# Side-chain choices in a minibinder against UPF0235 protein AZOSEA09540

Target, UPF0235 protein AZOSEA09540 from Pseudomonadota: MDWLREAADGSLVLSLHVQPGAKKTEFVGPHGEAMKLRLAAPPVDGKANAALTVFLAAFCGVGRSAVSLLSGETSRAKRVRIEGAGSEALARLRALG

Starting minibinder, 63 residues: PSEEYLERNIYETIEDIKDAKDNLDFIFAKGGGLEKETIAWIKLFFENVAELKELVEAYEALQ

Folding the sequences together gives this model.
């Protein structure tokens, strides 16, 4: 089961289990078929989703507009699309497990 | 799931519960009430407790 998928158009699709309320934003490890990410944001959909977007954009070295939520706007189970991530970002993501 | 997976997730979920509790304590210490954000923290707390229960039951089943 792979939480990280490369789409045909070259974008990345991540399946995440997002846990808000953490002191520090970080990937923590497999959670079912998803990757668990602890998020330093309150469990309020707008704030949490904005914080997630900022973190993933920075992690992948892309602009915030390149990160979009495919599903899970009001759920901790989220699917996220990342456009324009290079080979370094892909390698960093694959190293997480 | 492996015993190692379950053990890791048990400790992580305990930490998540403590984080939610700390945020609630902070809100109430500042005189906050049951606003939308406060309710969201309470809901998150309950979700984490329910998850912890399931993890512990699965862990016990492996023993």
């Amino acid at each position: 089961m792979d939480w990280l998928r490369e789409a045909a158009d070259g974008s990345l699709v991540l399946s995440l289990h997002v846990q808000p309320g953490a002191k520090k934003t970080e990937f923590v490890g497999p959670h079912g078929e998803a990757m668990k990410l602890r998020l330093a944001a309150p469990p309020v959909d707008g704030k949490a989703n904005a914080a997630l977007t900022v973190f993933l954009a920075a992690f992948c070295g892309v602009g915030r507009s390149a990160v979009s939520l495919l599903s899970g706007e009001t759920s901790r189970a989220k699917r996220v699309r990342i456009e324009g991530a290079g080979s370094e970002a892909l390698a960093r993501l694959r190293a997480l497990g | 799931p492996s015993e190692e997976y379950l053990e890791r997730n048990i400790y992580e979920t305990i930490e998540d519960i403590k984080d939610a509790k700390d945020n609630l304590d902070f809100i109430f210490a500042k005189g906050g009430g049951l606003e939308k954000e406060t309710i969201a923290w309470i809901k998150l707390f309950f979700e984490n407790v329910a998850e912890l229960k399931e993890l512990v039951e699965a862990y016990e089943a492996l023993q």

The site combines positively charged side chains with proline-rich loops. On the binder's first helix, E12, D16, D19 and D22 form salt bridges with a basic patch made of target K23, K36 and R38, while Y5 rests against target H31. On the second helix, E37, A40, W41 and L44 cover target P20, G21, P42, P43 and V44. Farther along, binder E47 and N48 meet target R76.

All structures and binding effects here are computed rather than measured, and the predictions may be mistaken. Each trial mutates the parent, the best design up to that point.

## Trial 1: E to L at position 12

Bearing E to L at position 12, the binder is predicted to bind much less strongly. Binder E12 lies against target V28 and pairs with target K36, whereas leucine has no charge and leans on target R38. Binder D16 and D19 also lose their salt bridges to target K36 and R38, respectively. New contacts from the second helix apparently do not make up for this disturbed charge network. The starting design remains the parent.

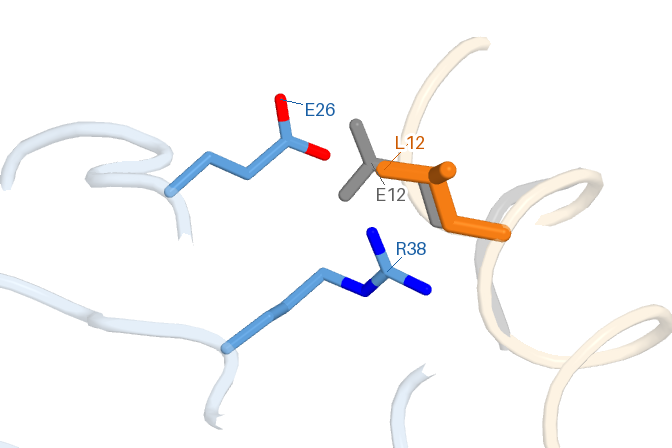
E to L at position 12 near target E26 and R38, with the old binder laid onto the new pose, the old side chain gray, the new one orange and target residues blue. Each close-up shows one of several predicted models, with close polar atoms joined by dashes; only those that persist from model to model count as bonds in the text.

## Trial 2: W to Y at position 41

In this binder, W to Y at position 41 greatly boosts predicted binding. Both rings sit on the second helix and cover target G21, P42 and P43. Elsewhere, binder N48 moves its hydrogen bond from target R76 to Q19, and binder E12 gains a backbone hydrogen bond with target R38. Aromatic faces stack well on proline, and the smaller ring may let the helices settle better, though the contacts alone do not explain so large a gain. This variant becomes the parent.

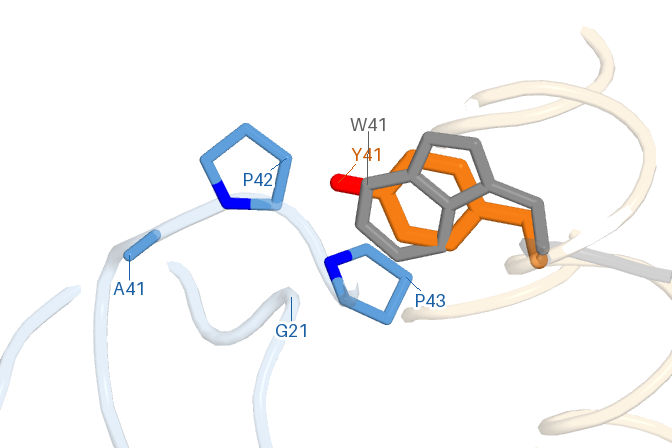
W to Y at position 41, beside target G21, A41, P42 and P43.

## Trial 3: D to L at position 16

With D to L at position 16, predicted affinity worsens sharply. Binder D16, on the first helix, touches target Q19 and forms salt bridges with target K36 and R38. The leucine variant cannot be placed reliably on the target, plausibly because a hydrocarbon offers those positive charges no partner. D16 stays.

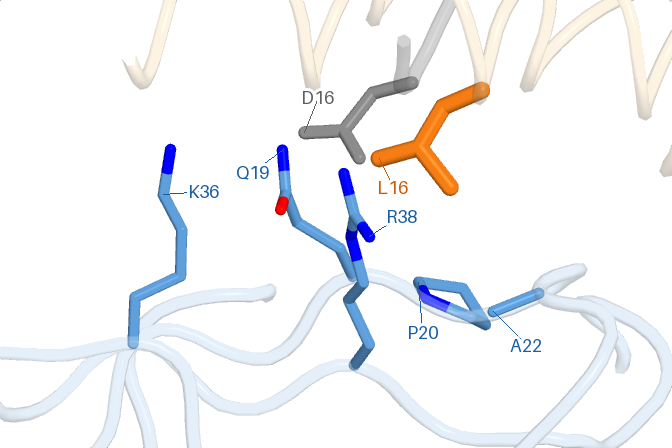
D to L at position 16, with target Q19, P20, A22, K36 and R38.

## Trial 4: E to L at position 12

Under E to L at position 12, now alongside binder Y41, the interface is expected to become stronger. In this parent, binder E12 has no steady salt bridge to target K36, so its charge may be cheaper to give up than in trial 1. Leucine loses the contact with target V28 but keeps the backbone hydrogen bond with target R38. Binder Y5 also reaches target P30, and binder R8 hydrogen-bonds to the backbone of target V28. The same mutation can thus have opposite effects in different parents. L12 is carried forward.

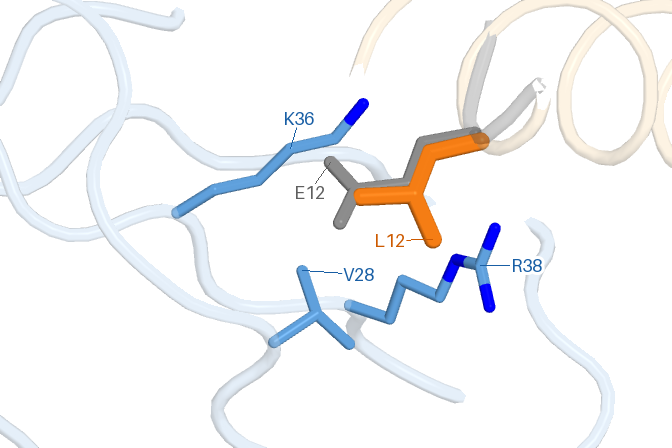
E to L at position 12, with target V28, K36 and R38.

## Trial 5: N to T at position 23

Bearing N to T at position 23, the binder is predicted to bind less strongly. Binder N23 reaches from the first helix to hydrogen-bond with the backbone of target G21. Threonine makes no lasting contact, probably because its hydroxyl lies too close to the helix to span the gap. The parent is kept.

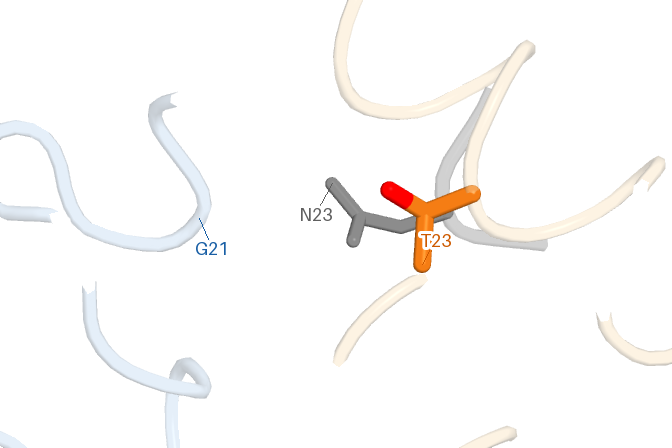
N to T at position 23, near target G21.

## Trial 6: E to R at position 47

In this binder, E to R at position 47 reduces computed binding. The glutamate on the second helix forms a salt bridge with target R76, which the new arginine only grazes. Replacing an attraction with a like charge is the likely cost, even though binder N48 shifts from target Q19 to hydrogen-bond with R76. E47 is retained.

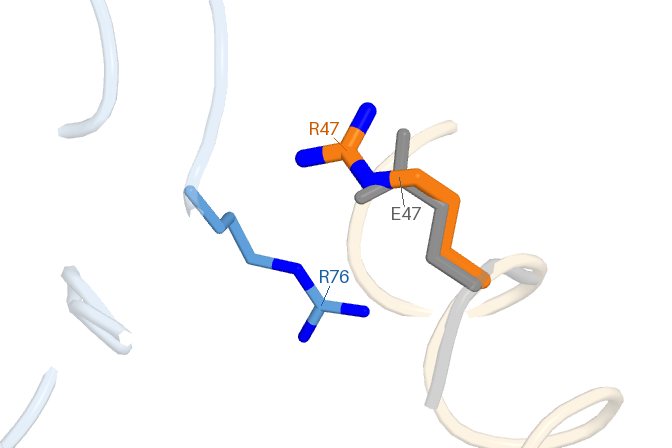
E to R at position 47, beside target R76.

## Trial 7: D to N at position 16, L to R at position 44 and N to T at position 48

With D to N at position 16, L to R at position 44 and N to T at position 48, predicted affinity falls steeply. In the parent, D16 pairs with target K36 and R38, L44 nestles against target P20 and R76, and N48 hydrogen-bonds to target Q19. No dependable bound arrangement emerges for the variant. Removing an acid, adding a positive charge near target R76 and shortening a polar side chain could each contribute, but their effects cannot be separated here. None is kept.

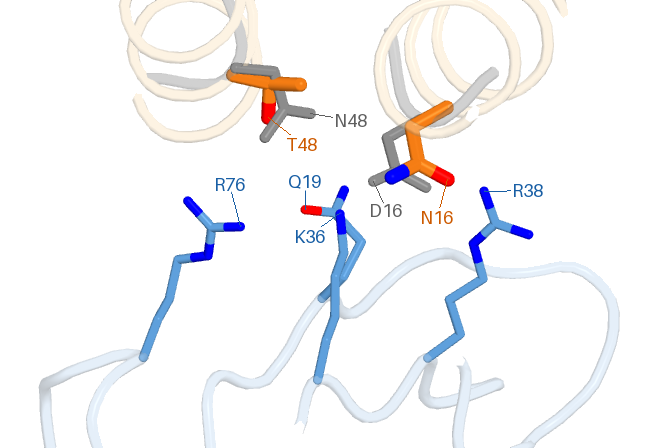
D to N at position 16 and N to T at position 48, with the variant laid onto the parent's pose near target Q19, K36, R38 and R76.

## Trial 8: L to V at position 44

Under L to V at position 44, the interface is expected to become weaker. Binder L44 spans target P20 and R76, while valine touches only target P43. Both side chains are nonpolar, which suggests that leucine's longer reach matters. The parent keeps L44.

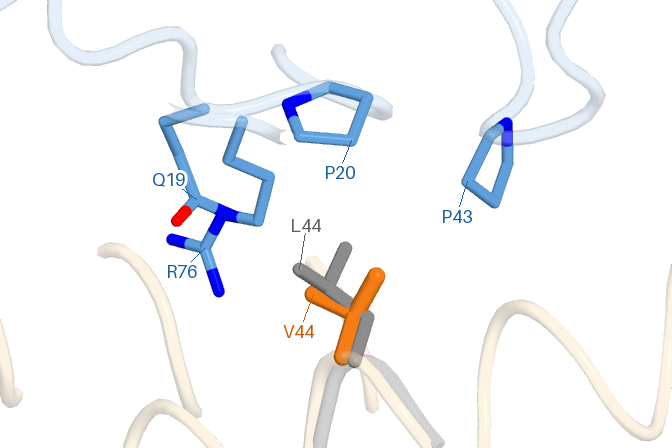
L to V at position 44, among target Q19, P20, P43 and R76.

## Trial 9: N to D at position 48

Bearing N to D at position 48, the binder is predicted to bind with about the same strength. Aspartate preserves the hydrogen bond to target Q19 and adds a salt bridge with target R76. That arginine already pairs with binder E47, and the cost of stripping water from another charge may cancel the added attraction. The mutation is not adopted.

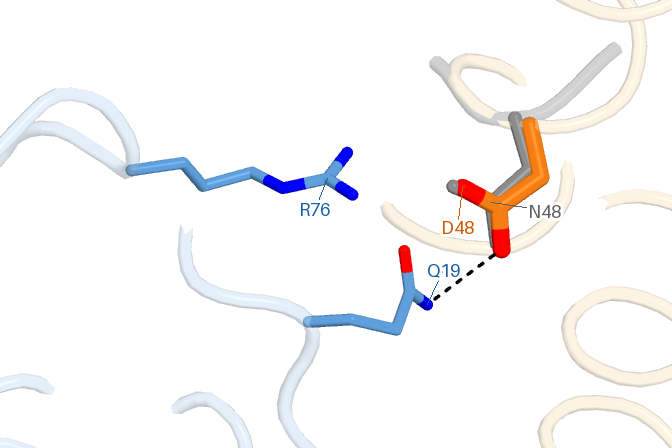
N to D at position 48, with target Q19 and R76.

## Trial 10: E to Q at position 15

In this binder, E to Q at position 15 leaves modelled binding essentially unaltered. Binder E15, on the first helix, forms a salt bridge with target R38, and neutral glutamine still lies against that residue. The charge may be dispensable because binder D16 also pairs with it. The parent is unchanged.

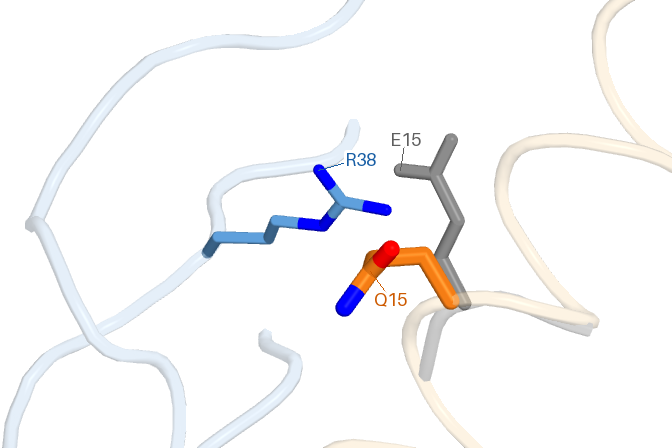
E to Q at position 15, beside target R38.

## Trial 11: A to V at position 20, F to A at position 26 and F to L at position 46

With A to V at position 20, F to A at position 26 and F to L at position 46, predicted affinity improves. None of the original residues touches the target steadily, and of the new ones only V20 brushes it, at Q19. Binder D19 gains packing against target K23, while binder Y41 loses touch with target G21. These small shifts do not explain the gain. The helices may fit together differently, but no single mutation can be credited. All three pass into the new parent.

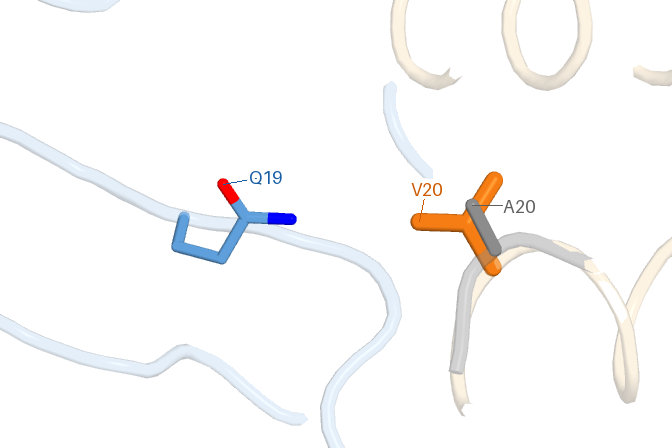
A to V at position 20, near target Q19.

## Trial 12: D to Q at position 16

Under D to Q at position 16, the interface is expected to become much weaker. Glutamine still touches target Q19 but lacks aspartate's salt bridges to target K36 and R38. Binder L12 and E15 also lose their bonds to target R38, although binder D19 gains one. Since a polar replacement fares poorly, as leucine does, the negative charge probably matters here. D16 stays.

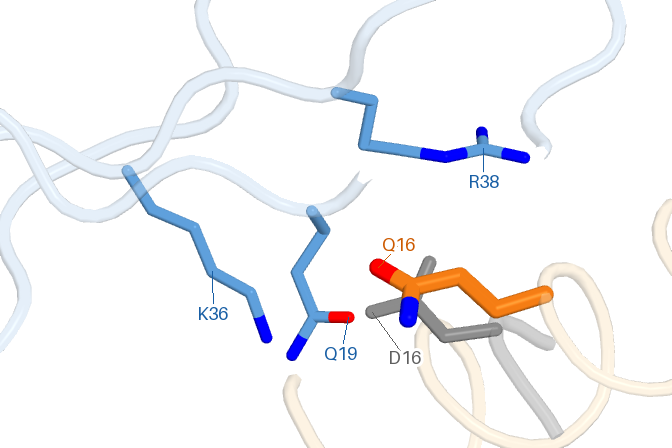
D to Q at position 16, with target Q19, K36 and R38.

## Trial 13: K to N at position 30

Bearing K to N at position 30, the binder is predicted to bind about as strongly as the parent. Neither side chain makes a persistent target contact from this part of the first helix, so there appears to be little to gain or lose. The parent keeps K30.

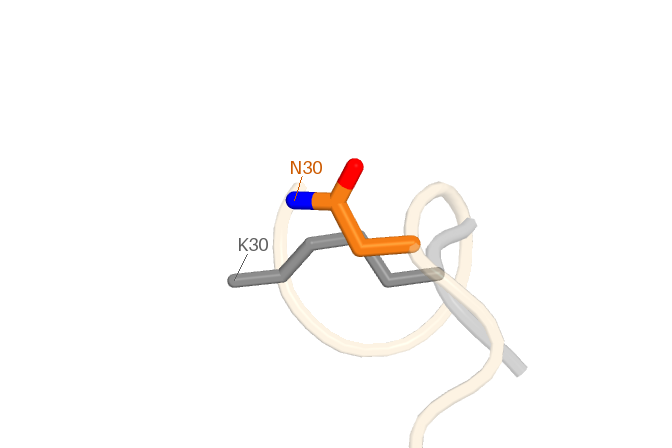
K to N at position 30, with no target residue close enough to be drawn.

## Trial 14: Y to N at position 41

In this binder, Y to N at position 41 reduces predicted binding. Tyrosine covers target P42 and P43, whereas the small, polar asparagine reaches only P43. Taken with trial 2, this suggests that the prolines favor a broad face, but that tryptophan's extra bulk fits less well. Y41 is retained.

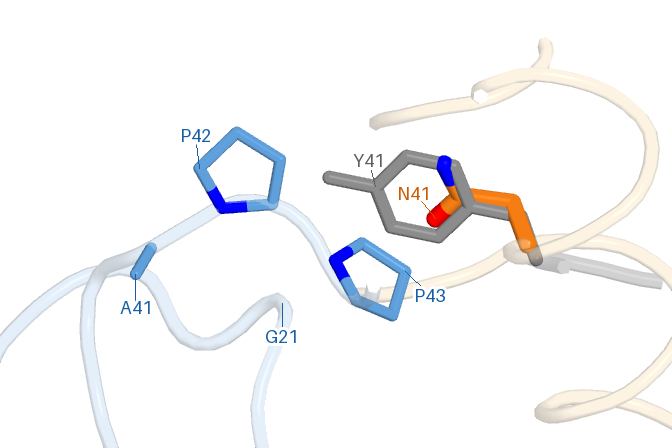
Y to N at position 41, beside target G21, A41, P42 and P43.

## Trial 15: E to R at position 37

With E to R at position 37, computed affinity is roughly maintained. Binder E37, on the second helix, lies across target P42 and V44 and pairs with target K47. Arginine loses that salt bridge and only skims the two loop residues. The contacts do not explain why this charge reversal is tolerated. The parent stays as it is.

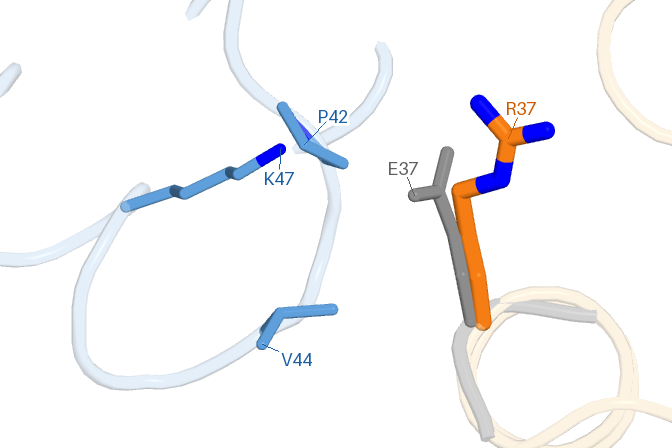
E to R at position 37, near target P42, V44 and K47.

## Trial 16: Y to R at position 5

Under Y to R at position 5, the interface is expected to become neither clearly stronger nor weaker. Binder Y5 rests on target P30 and H31 and hydrogen-bonds to the backbone of target G32, while arginine keeps only the P30 contact. New hydrogen bonds from binder N9 to the backbone of target P30, and from binder E51 to target H17, may compensate. Y5 is kept.

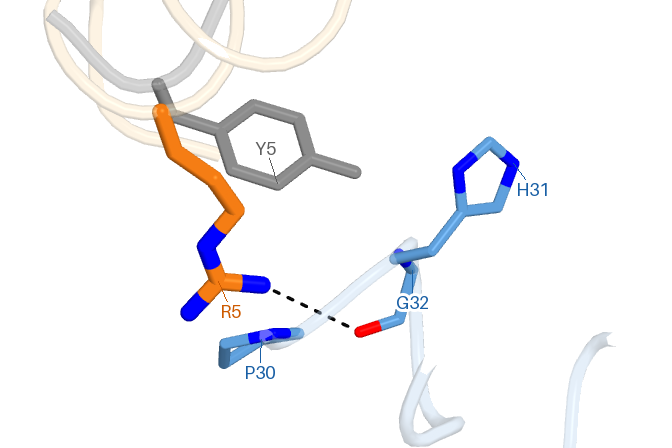
Y to R at position 5, with target P30, H31 and G32.

## What this target wants from a binder

The best design is the one from trial 11, predicted to bind far more strongly than the start. It differs from the start in carrying L12, V20, A26, Y41 and L46.

Final sequence: PSEEYLERNIYLTIEDIKDVKDNLDAIFAKGGGLEKETIAYIKLFLENVAELKELVEAYEALQ

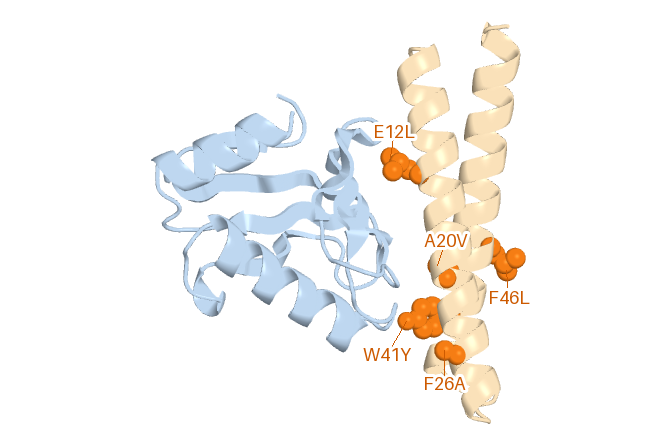
The final complex, with the target pale blue, the binder pale orange and side chains that differ from the start shown as orange spheres.

On the binder's first helix, the predictions favor aspartate at position 16, facing target K36 and R38, and asparagine at position 23, reaching the backbone of target G21. On the second, they favor tyrosine at position 41 over target P42 and P43, leucine at position 44 against target P20 and R76, and glutamate at position 47 to pair with that arginine. Binder L12 is favored only once Y41 is present, and binder V20, A26 and L46 are supported only as a group.

Binder positions 5, 15, 30, 37 and 48 tolerate the single mutations tried, so not every salt bridge adds to predicted affinity. The changes to avoid, by these predictions, are removing the charge at position 16, placing a positive charge opposite target R76, shortening the side chains at positions 23 and 44, and replacing Y41 with either bulkier tryptophan or small, polar asparagine.